The starting design was a 126-residue nanobody directed at the circadian clock protein KaiB from a Chitinophagaceae bacterium. It sat against a strand and a neighboring helix of the target, holding on almost entirely through its CDR3 loop. Every structure and outcome described here came from prediction, and none from measurement.

Target sequence: MKKKDSDSSSSPVPPPGSARLVLKLYITGSSLNSMRSISNLREICEEHFPGRYSLQVIDVYQQPEVASKEQIVALPLLIKKSPGAERRLIGDMSDRAKVLHVLST

Starting nanobody sequence: QVQLQESGGGLVQAGGSLTLSCAVSGLISRVYIVGWFRQAPGKEREFVAAIRWSDGSTYYTDSVKGRFTISRDNAKNTVFLQMNSLKPEDTAVYYCAASTLRLSGLPNLEVLYHYWGQGTQVTVSS

Computed backbone of the complex, before any changes:
Amino acid sequence: MKKKDSDSSSSPVPPPGSARLVLKLYITGSSLNSMRSISNLREICEEHFPGRYSLQVIDVYQQPEVASKEQIVALPLLIKKSPGAERRLIGDMSDRAKVLHVLST
Amino acid sequence: QVQLQESGGGLVQAGGSLTLSCAVSGLISRVYIVGWFRQAPGKEREFVAAIRWSDGSTYYTDSVKGRFTISRDNAKNTVFLQMNSLKPEDTAVYYCAASTLRLSGLPNLEVLYHYWGQGTQVTVSS
Repeated sequence: MKKKDSDSSSSPVPPPGSARLVLKLYITGSSLNSMRSISNLREICEEHFPGRYSLQVIDVYQQPEVASKEQIVALPLLIKKSPGAERRLIGDMSDRAKVLHVLST
Repeated sequence: QVQLQESGGGLVQAGGSLTLSCAVSGLISRVYIVGWFRQAPGKEREFVAAIRWSDGSTYYTDSVKGRFTISRDNAKNTVFLQMNSLKPEDTAVYYCAASTLRLSGLPNLEVLYHYWGQGTQVTVSS
């Protein structure tokens, strides 16, 4: 039995009890963009999904075989593995709205 | 909200030993890695050692391998750094730090650690 929503069906806020985000962030050692991507992504996740995400950081310099396995052509790379379809975003995660769009879909 | 409190620092002669402790409290279920960093006067803070919470895997910077041992007490949520064969160049403020990130490689970057203790001074006299 499906409950009716009491609010608008187009709310931008994720519903309570949404599936935990499973995220992978591929970086290149201590490069500036890699460090920025970690800081930016952590800040966004703690602000919008506190306790509702798992973020794995993979340093391609330490595990170079992952670049071909994941078909990585540019870094840093965020991959949202779940929920829903897999989504990817390249860069230092500084565009907060773009990151949120990827995480929320 | 993870809190870290270091203890066990002090003055020791070169060649001596010292054990540092880091008590981890708060939302400890979010902690994946606990590490030690150190900062000598006028230098950048550098990675020393880390232990992965899930499987106890340990990691060390080259300059401390064979001399330092990181371990944990599962029952007390405490991480230890046993420091042997201490040298004057080991003199620094030692910081305990915690990461809530799952890491697939060496956990040696400061940016990986979100929670930090206040630091404890270790001074090694010649």

Residues are numbered sequentially along each chain, not by an antibody scheme, and all mutations were in the binder. In CDR3, Arg102 and Ser104 made backbone hydrogen bonds with the KaiB strand at Leu55 and Val57. Binder Leu101, Leu103, Val111 and Leu112 packed on that strand or on the helix bearing Met35, Ile38 and Arg42. From CDR1, Arg30 formed a salt bridge with target Glu46. Each mutant was built on the best design so far, called the reference, and compared with it.

With p.Leu101Phe, p.Gly105Leu and p.Leu112Ser, binding was predicted to be poorer. Leu101 had packed on KaiB Arg42 and Leu55, and Leu112 on Val57, a nonpolar contact that serine would be ill suited to keep. The mutant could not be placed reliably, so the cause remained uncertain.

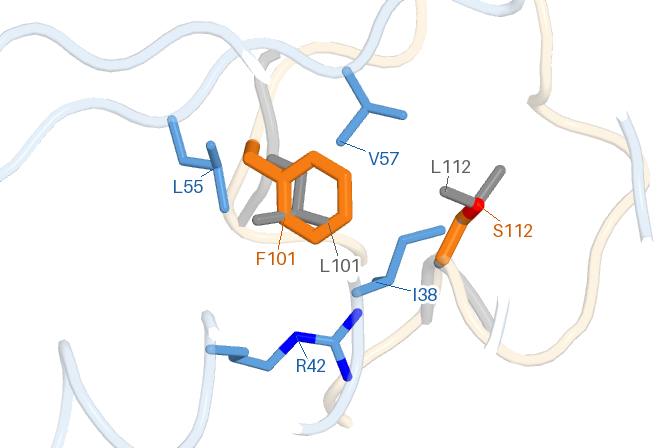
Mutations p.Leu101Phe and p.Leu112Ser overlaid on the reference pose near KaiB Ile38, Arg42, Leu55 and Val57, with old side chains gray, new ones orange and target residues blue. In every panel, a dashed line is a polar contact in that particular model; the text goes by what most predictions agree on, which may be fewer bonds.

Computationally, the binder carrying p.Gly105Thr, p.Leu106Ile and p.Tyr113Asn bound far less favorably than the reference. Of these CDR3 residues, only Leu106 had been well engaged, packing and hydrogen bonding with target Gln62. No dependable pose emerged. Two adjacent β-branched residues may have restricted the loop.

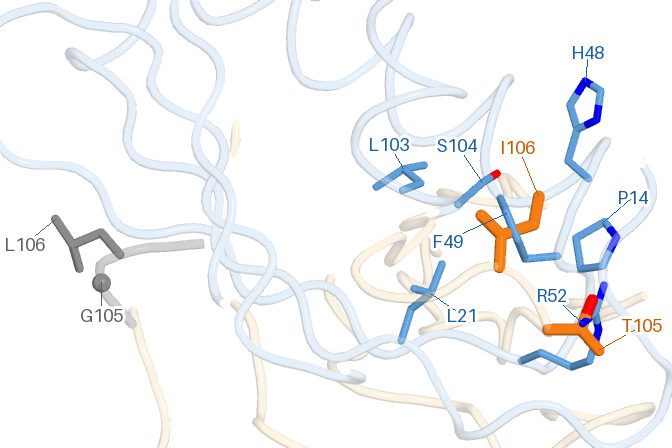
Mutations p.Gly105Thr and p.Leu106Ile overlaid on the reference pose, with target residues including Leu21, His48, Phe49 and Arg52.

The mutant with p.Leu103Arg, p.Leu106Ala and p.Tyr113Phe was predicted to be affinity-lowering. It put a charge where leucine had met KaiB Val57 and trimmed the side chain lying on Gln62. Either could have been costly, but its position on the target was unresolved.

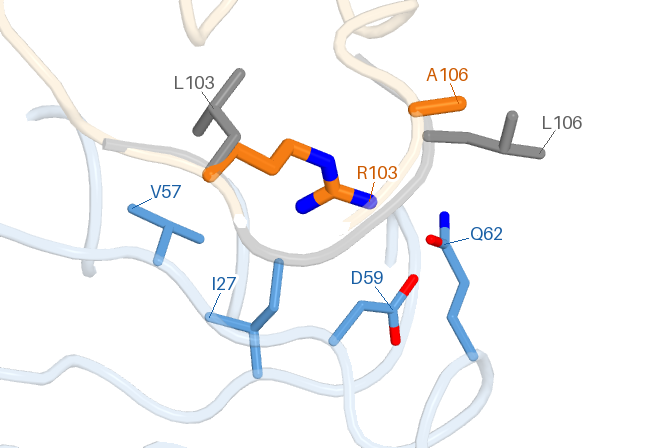
Mutations p.Leu103Arg and p.Leu106Ala with KaiB Ile27, Val57, Asp59 and Gln62.

The combination p.Gly105Thr, p.Val111Gly and p.Leu112His gave what was likely a poorer binder than the reference. Val111 had covered target Met35 and Ile38, and Leu112 had reached Val57. Removing one nonpolar side chain and making the other polar plausibly weakened this patch, although no trustworthy pose was available to show it.

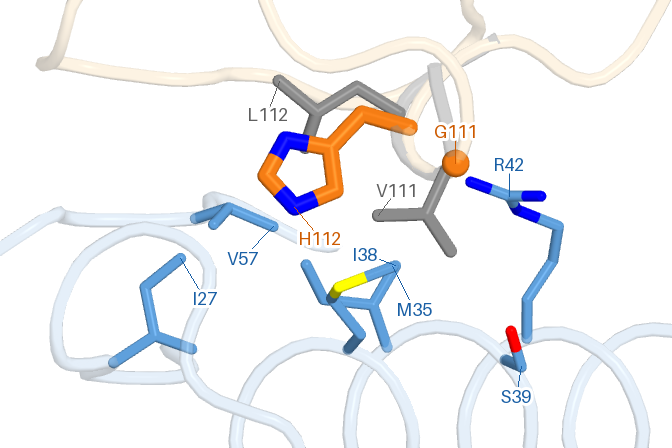
Mutations p.Val111Gly and p.Leu112His overlaid on the reference pose near KaiB Met35, Ile38, Arg42 and Val57.

Given p.Tyr32Arg, p.Ser104Ile and p.Leu106Val, the model expected improved binding. Ile104 gave up serine's hydrogen bond to KaiB Gln56 but kept the backbone bond to Val57, added another to Asp59, and packed on Ile58 and Gln63. Isoleucine favors an extended backbone, which may have helped lengthen the pairing. Val106 only grazed target Gln62, and Arg32 in CDR1 had no lasting contact. Among the losses were the binder's salt bridge to Glu46 and its backbone bond to Leu55. All three mutations were carried into the new reference.

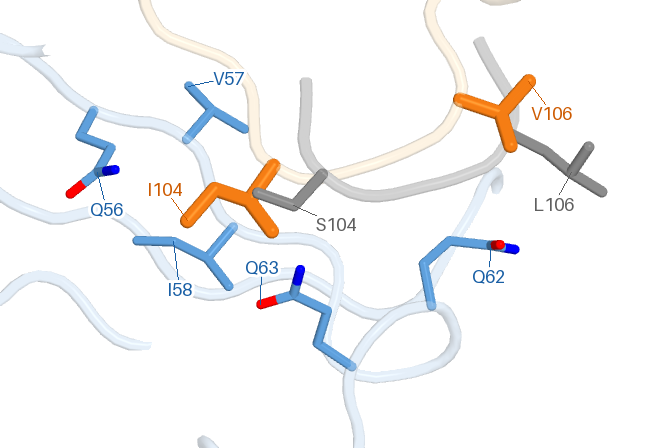
Mutations p.Ser104Ile and p.Leu106Val beside KaiB Gln56, Val57, Ile58, Gln62 and Gln63.

When p.Ser54Arg, p.Leu101Trp and p.His114Gln were introduced, predicted binding was far better. Leu101 had been touching only KaiB Leu55 and Val57. Tryptophan kept both, reached Ile38, Arg42 and Tyr53, and hydrogen bonded to Tyr53. Its broad indole ring suited a site between helix and strand that offered both nonpolar surface and a polar partner. Binder Arg102 also regained its backbone bond to Leu55, and Leu112 settled on Ile38. Gln114 packed on target Arg42 as histidine had, while Arg54 in CDR2 made no steady contact. Tryptophan was thus the likeliest contributor, though it was not tested alone. This mutant became the reference, with all three mutations retained.

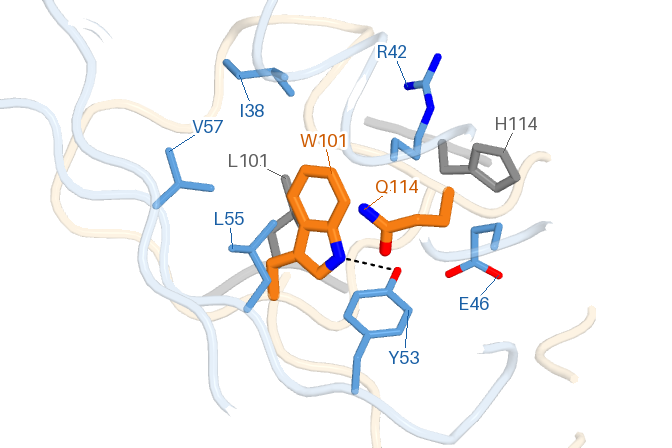
Mutations p.Leu101Trp and p.His114Gln among KaiB Ile38, Arg42, Glu46, Tyr53, Leu55 and Val57.

In the calculations, the binder carrying p.Arg30Gly, p.Gly105Lys and p.Tyr115Trp bound much less favorably than the reference and had no well-defined pose. The original residues had merely brushed KaiB, Gly105 doing so at Asp59 and Gln62. Lost contacts therefore explained little, and the loop may instead have needed glycine's flexibility.

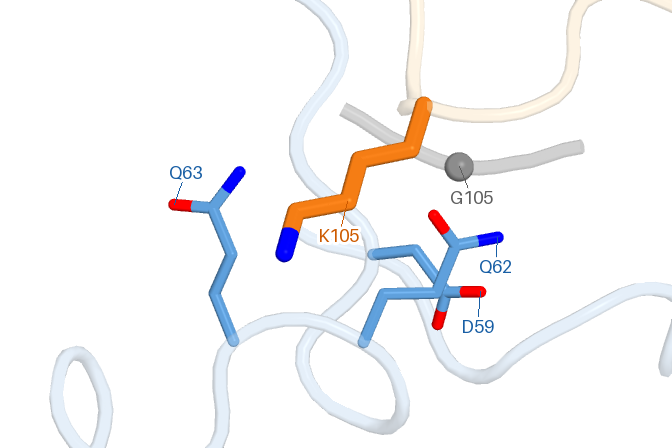
Mutation p.Gly105Lys near KaiB Asp59, Gln62 and Gln63.

The set p.Arg30Gln, p.Ile104Tyr and p.Gly105Arg was classed by prediction as strongly affinity-lowering. Tyr104 still packed on KaiB Ile58 and Gln63 and gained a hydrogen bond to Gln63, but lost the backbone bond to Asp59. Arg105 hardly reached the target, and Gln30 stayed clear. The new polar contact apparently did not compensate for shorter strand pairing.

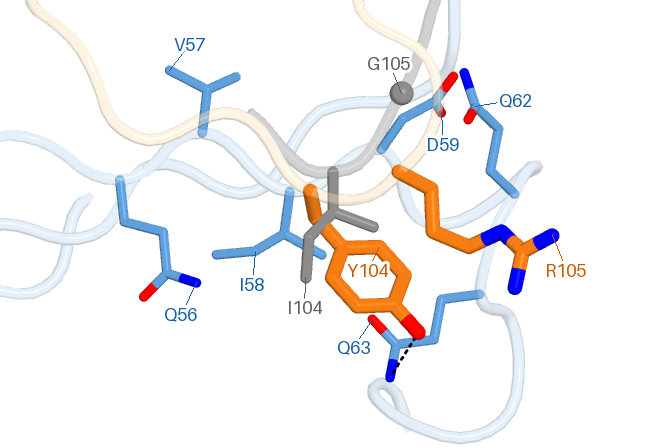
Mutations p.Ile104Tyr and p.Gly105Arg along KaiB Gln56 to Asp59, with Gln62 and Gln63.

Placing p.Arg30Gln, p.Ile104Val and p.Tyr115His in the binder gave a mutant likely on par with the reference, which stayed in place. Valine, β-branched like isoleucine, preserved the backbone bonds to KaiB Val57 and Asp59 and the packing on Ile58 and Gln63. Gln30 and His115 lost only glancing contacts. The tolerance of Gln30 here suggested that the preceding mutant had suffered from its mutations at 104 or 105.

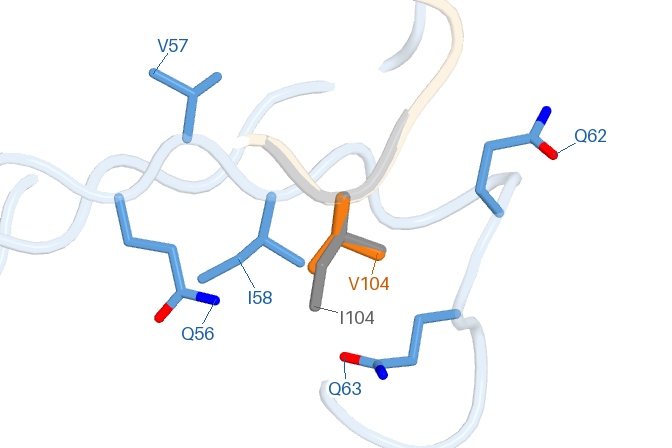
Mutation p.Ile104Val beside KaiB Val57, Ile58 and Gln63.

For p.Ile104Val, p.Leu109Tyr and p.Leu112Lys, the model expected greatly diminished binding and found no convincing pose. Since Val104 had just been tolerated, suspicion fell on the other two mutations. Leu109 had rested on KaiB Ser30, and Leu112 on Ile38 and Val57, a nonpolar surface poorly matched to lysine's charge.

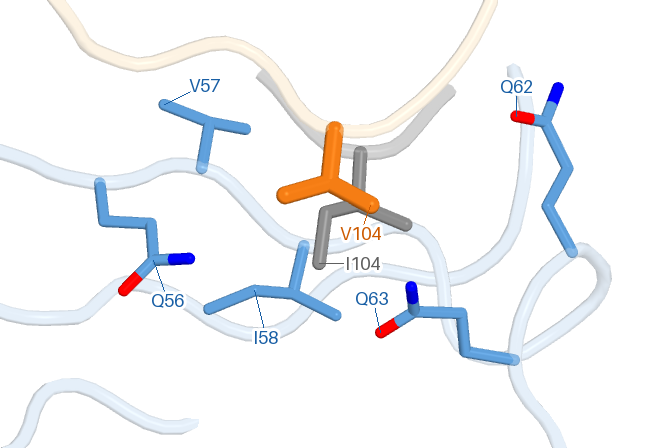
Mutation p.Ile104Val with KaiB Gln56, Val57, Ile58, Gln62 and Gln63.

If p.Arg102Thr, p.Tyr113Arg and p.Tyr115His were combined, binding was likely to be far poorer. Thr102 kept arginine's backbone bonds to KaiB Leu55 and Val57, and His115 remained peripheral. However, binder residues 111 and 113 both lost their backbone bonds to target Arg42, and Leu112 left Ile38. Placing Arg113 near another arginine may have unsettled this part of the loop.

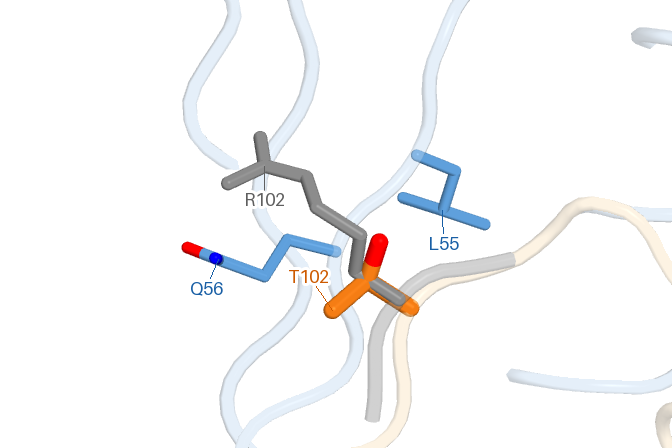
Mutation p.Arg102Thr beside KaiB Leu55 and Gln56.

The binder carrying p.Arg30His, p.Leu103Glu and p.Ile104Ser was computed to bind far less favorably than the reference. Glu103 scarcely met KaiB Val57, where leucine had packed. Ser104 made new hydrogen bonds, including to Gln63, but surrendered the Ile58 packing and the Asp59 backbone bond. His30 had no steady contact. Polar groups seemed a poor exchange for nonpolar cover along this strand.

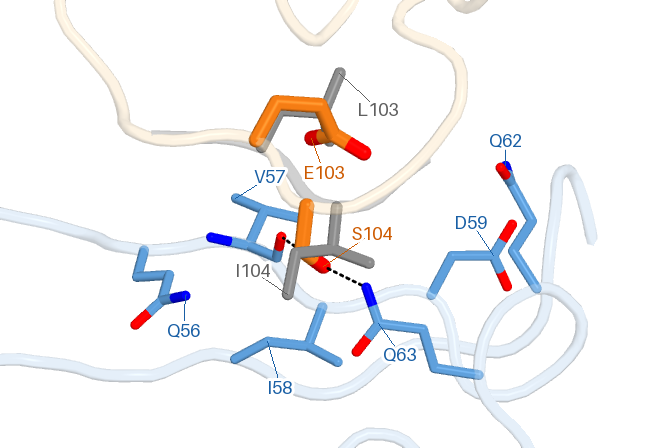
Mutations p.Leu103Glu and p.Ile104Ser along KaiB Gln56 to Asp59, with Gln62 and Gln63.

Prediction marked the mutant with p.Arg30Ser, p.Trp101Val and p.Leu103Tyr as sharply affinity-lowering. Val101 retained only KaiB Val57 from tryptophan's wide footprint, and the pose shifted. Tyr103 packed on target Val57 and Asp59, while Ser30 of the binder stayed off the surface. Valine was probably too small to span helix and strand.

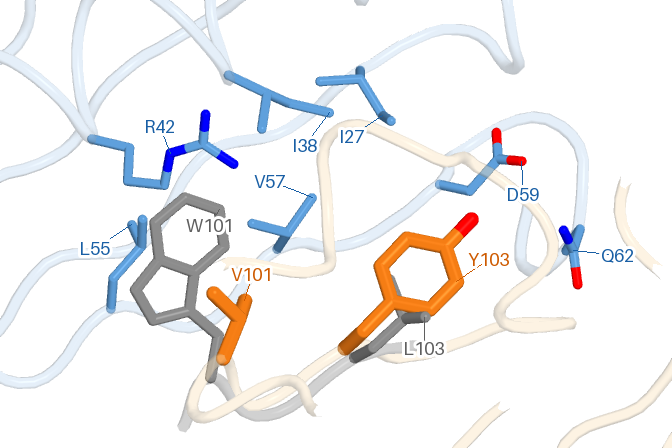
Mutations p.Trp101Val and p.Leu103Tyr near KaiB Ile38, Arg42, Leu55, Val57 and Asp59.

Together, p.Trp101Pro, p.Arg102Lys and p.Val111Ala made what was likely a much poorer binder. Lys102 reproduced arginine's contacts, but Pro101 packed only on KaiB Arg42 and Leu55, with no bond to Tyr53. Ala111 still touched Ile38 but lost its backbone bond to Arg42, and binder Ile104 released Asp59. Loss of the indole again offered a plausible explanation.

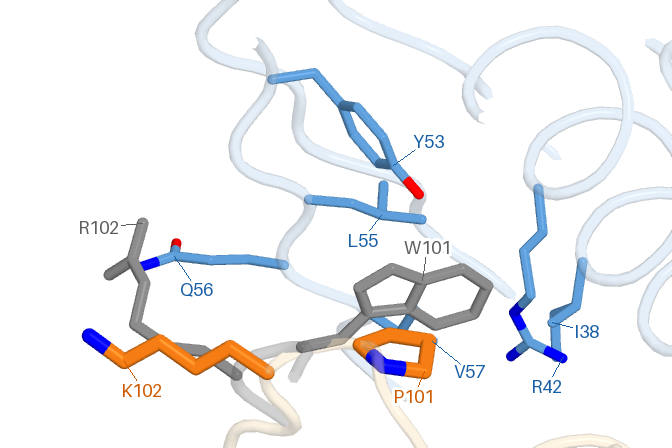
Mutations p.Trp101Pro and p.Arg102Lys with KaiB Ile38, Arg42, Tyr53 and Leu55 to Val57.

Given p.Leu103Ile, p.Gly105Ala and p.Tyr113Phe, the model expected markedly diminished binding. Ile103 only skimmed KaiB Val57, Ala105 was as marginal a contact as glycine, and Phe113 kept the backbone bond to Arg42. Such small differences did not readily account for so large a fall, although leucine's shape or glycine's backbone freedom may have mattered.

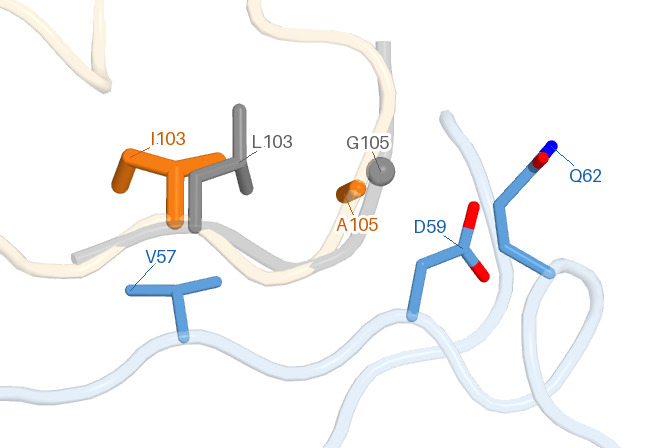
Mutations p.Leu103Ile and p.Gly105Ala near KaiB Val57, Asp59 and Gln62.

With p.Arg30Lys, p.Leu112Thr and p.Tyr113Trp in place, predicted binding was poorer. The shorter, more polar Thr112 drew back from KaiB Ile38 and Val57, and Trp113 lost the backbone bond to Arg42. Lys30 lay near the like charge of target Arg20, and binder Ile104 lost its bond to Asp59. Any of these could have contributed.

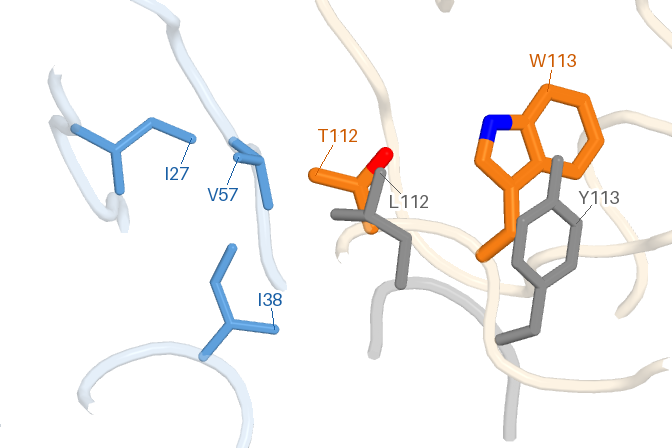
Mutations p.Leu112Thr and p.Tyr113Trp with KaiB Ile27, Ile38 and Val57.

Computationally, the mutant bearing p.Arg30Tyr, p.Ile104Leu and p.Gln114Tyr bound much less favorably than the reference. The pose shifted, with Tyr30 brushing KaiB Val13 and Pro15 and Tyr114 still on Arg42. Leu104 kept its packing on target Ile58 but lost Gln63 and the Asp59 backbone bond. Because valine had preserved both, branching close to the backbone appeared more important than hydrophobicity alone.

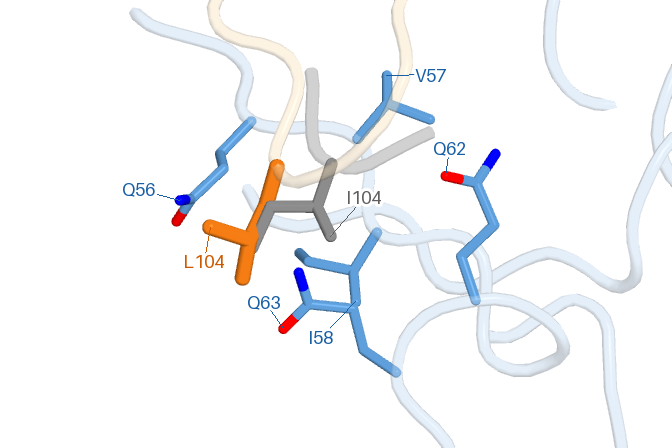
Mutation p.Ile104Leu beside KaiB Val57, Ile58 and Gln63.

The mutant with p.Gly105Asp, p.Leu109Trp and p.Gln114Met was annotated as strongly affinity-lowering in the prediction. Trp109 spread from KaiB Ser30 onto Ile27, Gly29, Met35 and Ile38, Asp105 hydrogen bonded to Gln63, and Met114 stayed on Arg42. Yet binder Leu103 lost its packing on Val57, and Ile104 lost both Ile58 and its bond to Asp59. The added contacts seemed to come at the expense of the central strand.

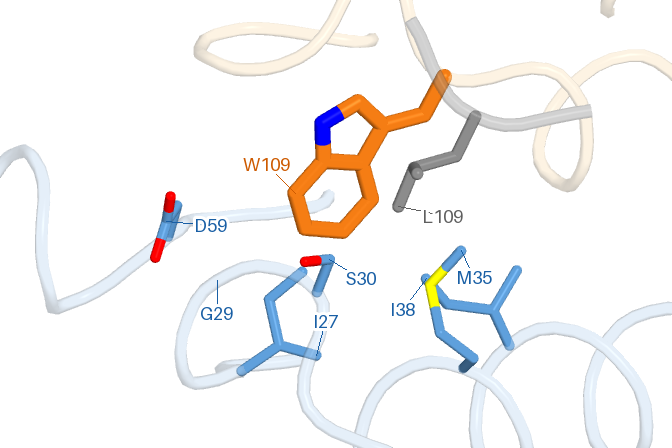
Mutation p.Leu109Trp among KaiB Ile27, Gly29, Ser30, Met35 and Ile38.

The mutations p.Arg30Ser, p.Trp101Pro and p.Arg102Tyr yielded a binder likely to be far poorer than the reference. They removed the indole between KaiB's helix and strand and altered the adjacent residue, which had paired with Leu55 and Val57. No reliable pose was obtained, but the result agreed with the other replacements of Trp101.

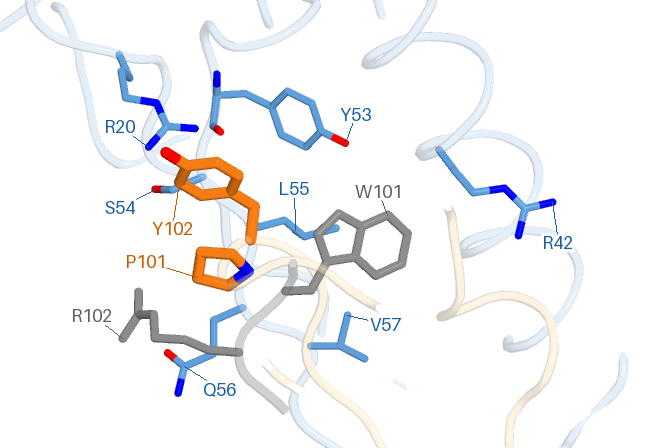
Mutations p.Trp101Pro and p.Arg102Tyr overlaid on the reference pose near KaiB Arg42 and Tyr53 to Val57.

The best design overall carried p.Tyr32Arg, p.Ser54Arg, p.Leu101Trp, p.Ser104Ile, p.Leu106Val and p.His114Gln. It was predicted to bind far better than the starting nanobody, and its interface was modelled with confidence.

Final nanobody sequence: QVQLQESGGGLVQAGGSLTLSCAVSGLISRVRIVGWFRQAPGKEREFVAAIRWRDGSTYYTDSVKGRFTISRDNAKNTVFLQMNSLKPEDTAVYYCAASTWRLIGVPNLEVLYQYWGQGTQVTVSS

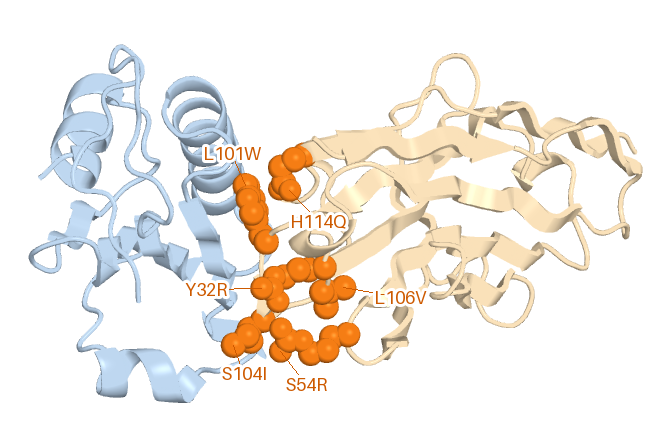
The final complex, with KaiB pale blue, the nanobody pale orange and side chains that differ from the start shown as orange spheres.

The predictions favored a CDR3 that paired with the KaiB strand while covering the nonpolar surface between that strand and the helix. At binder position 101 they favored tryptophan, which spanned target Ile38, Arg42, Leu55 and Val57 and hydrogen bonded to Tyr53. Position 102 contributed backbone bonds to Leu55 and Val57, which arginine, lysine and threonine could all make, although only arginine appeared in the favored designs. Position 104 was best served by isoleucine or valine, packing on target Ile58 and extending the pairing to Asp59. Leucines at 103 and 112 and valine at 111 covered target Val57 and Ile38, while the backbone of Val111 and Tyr113 held Arg42.

The predictions argued against small residues at 101, polar or charged ones at 103 and 112, and extra bulk or hydrogen bonds that came with weaker strand pairing. Every mutant that replaced Gly105 also fared worse, whereas binder positions 30 and 115 tolerated some change. Because mutations always came in groups, these preferences remained inferences from recurring patterns.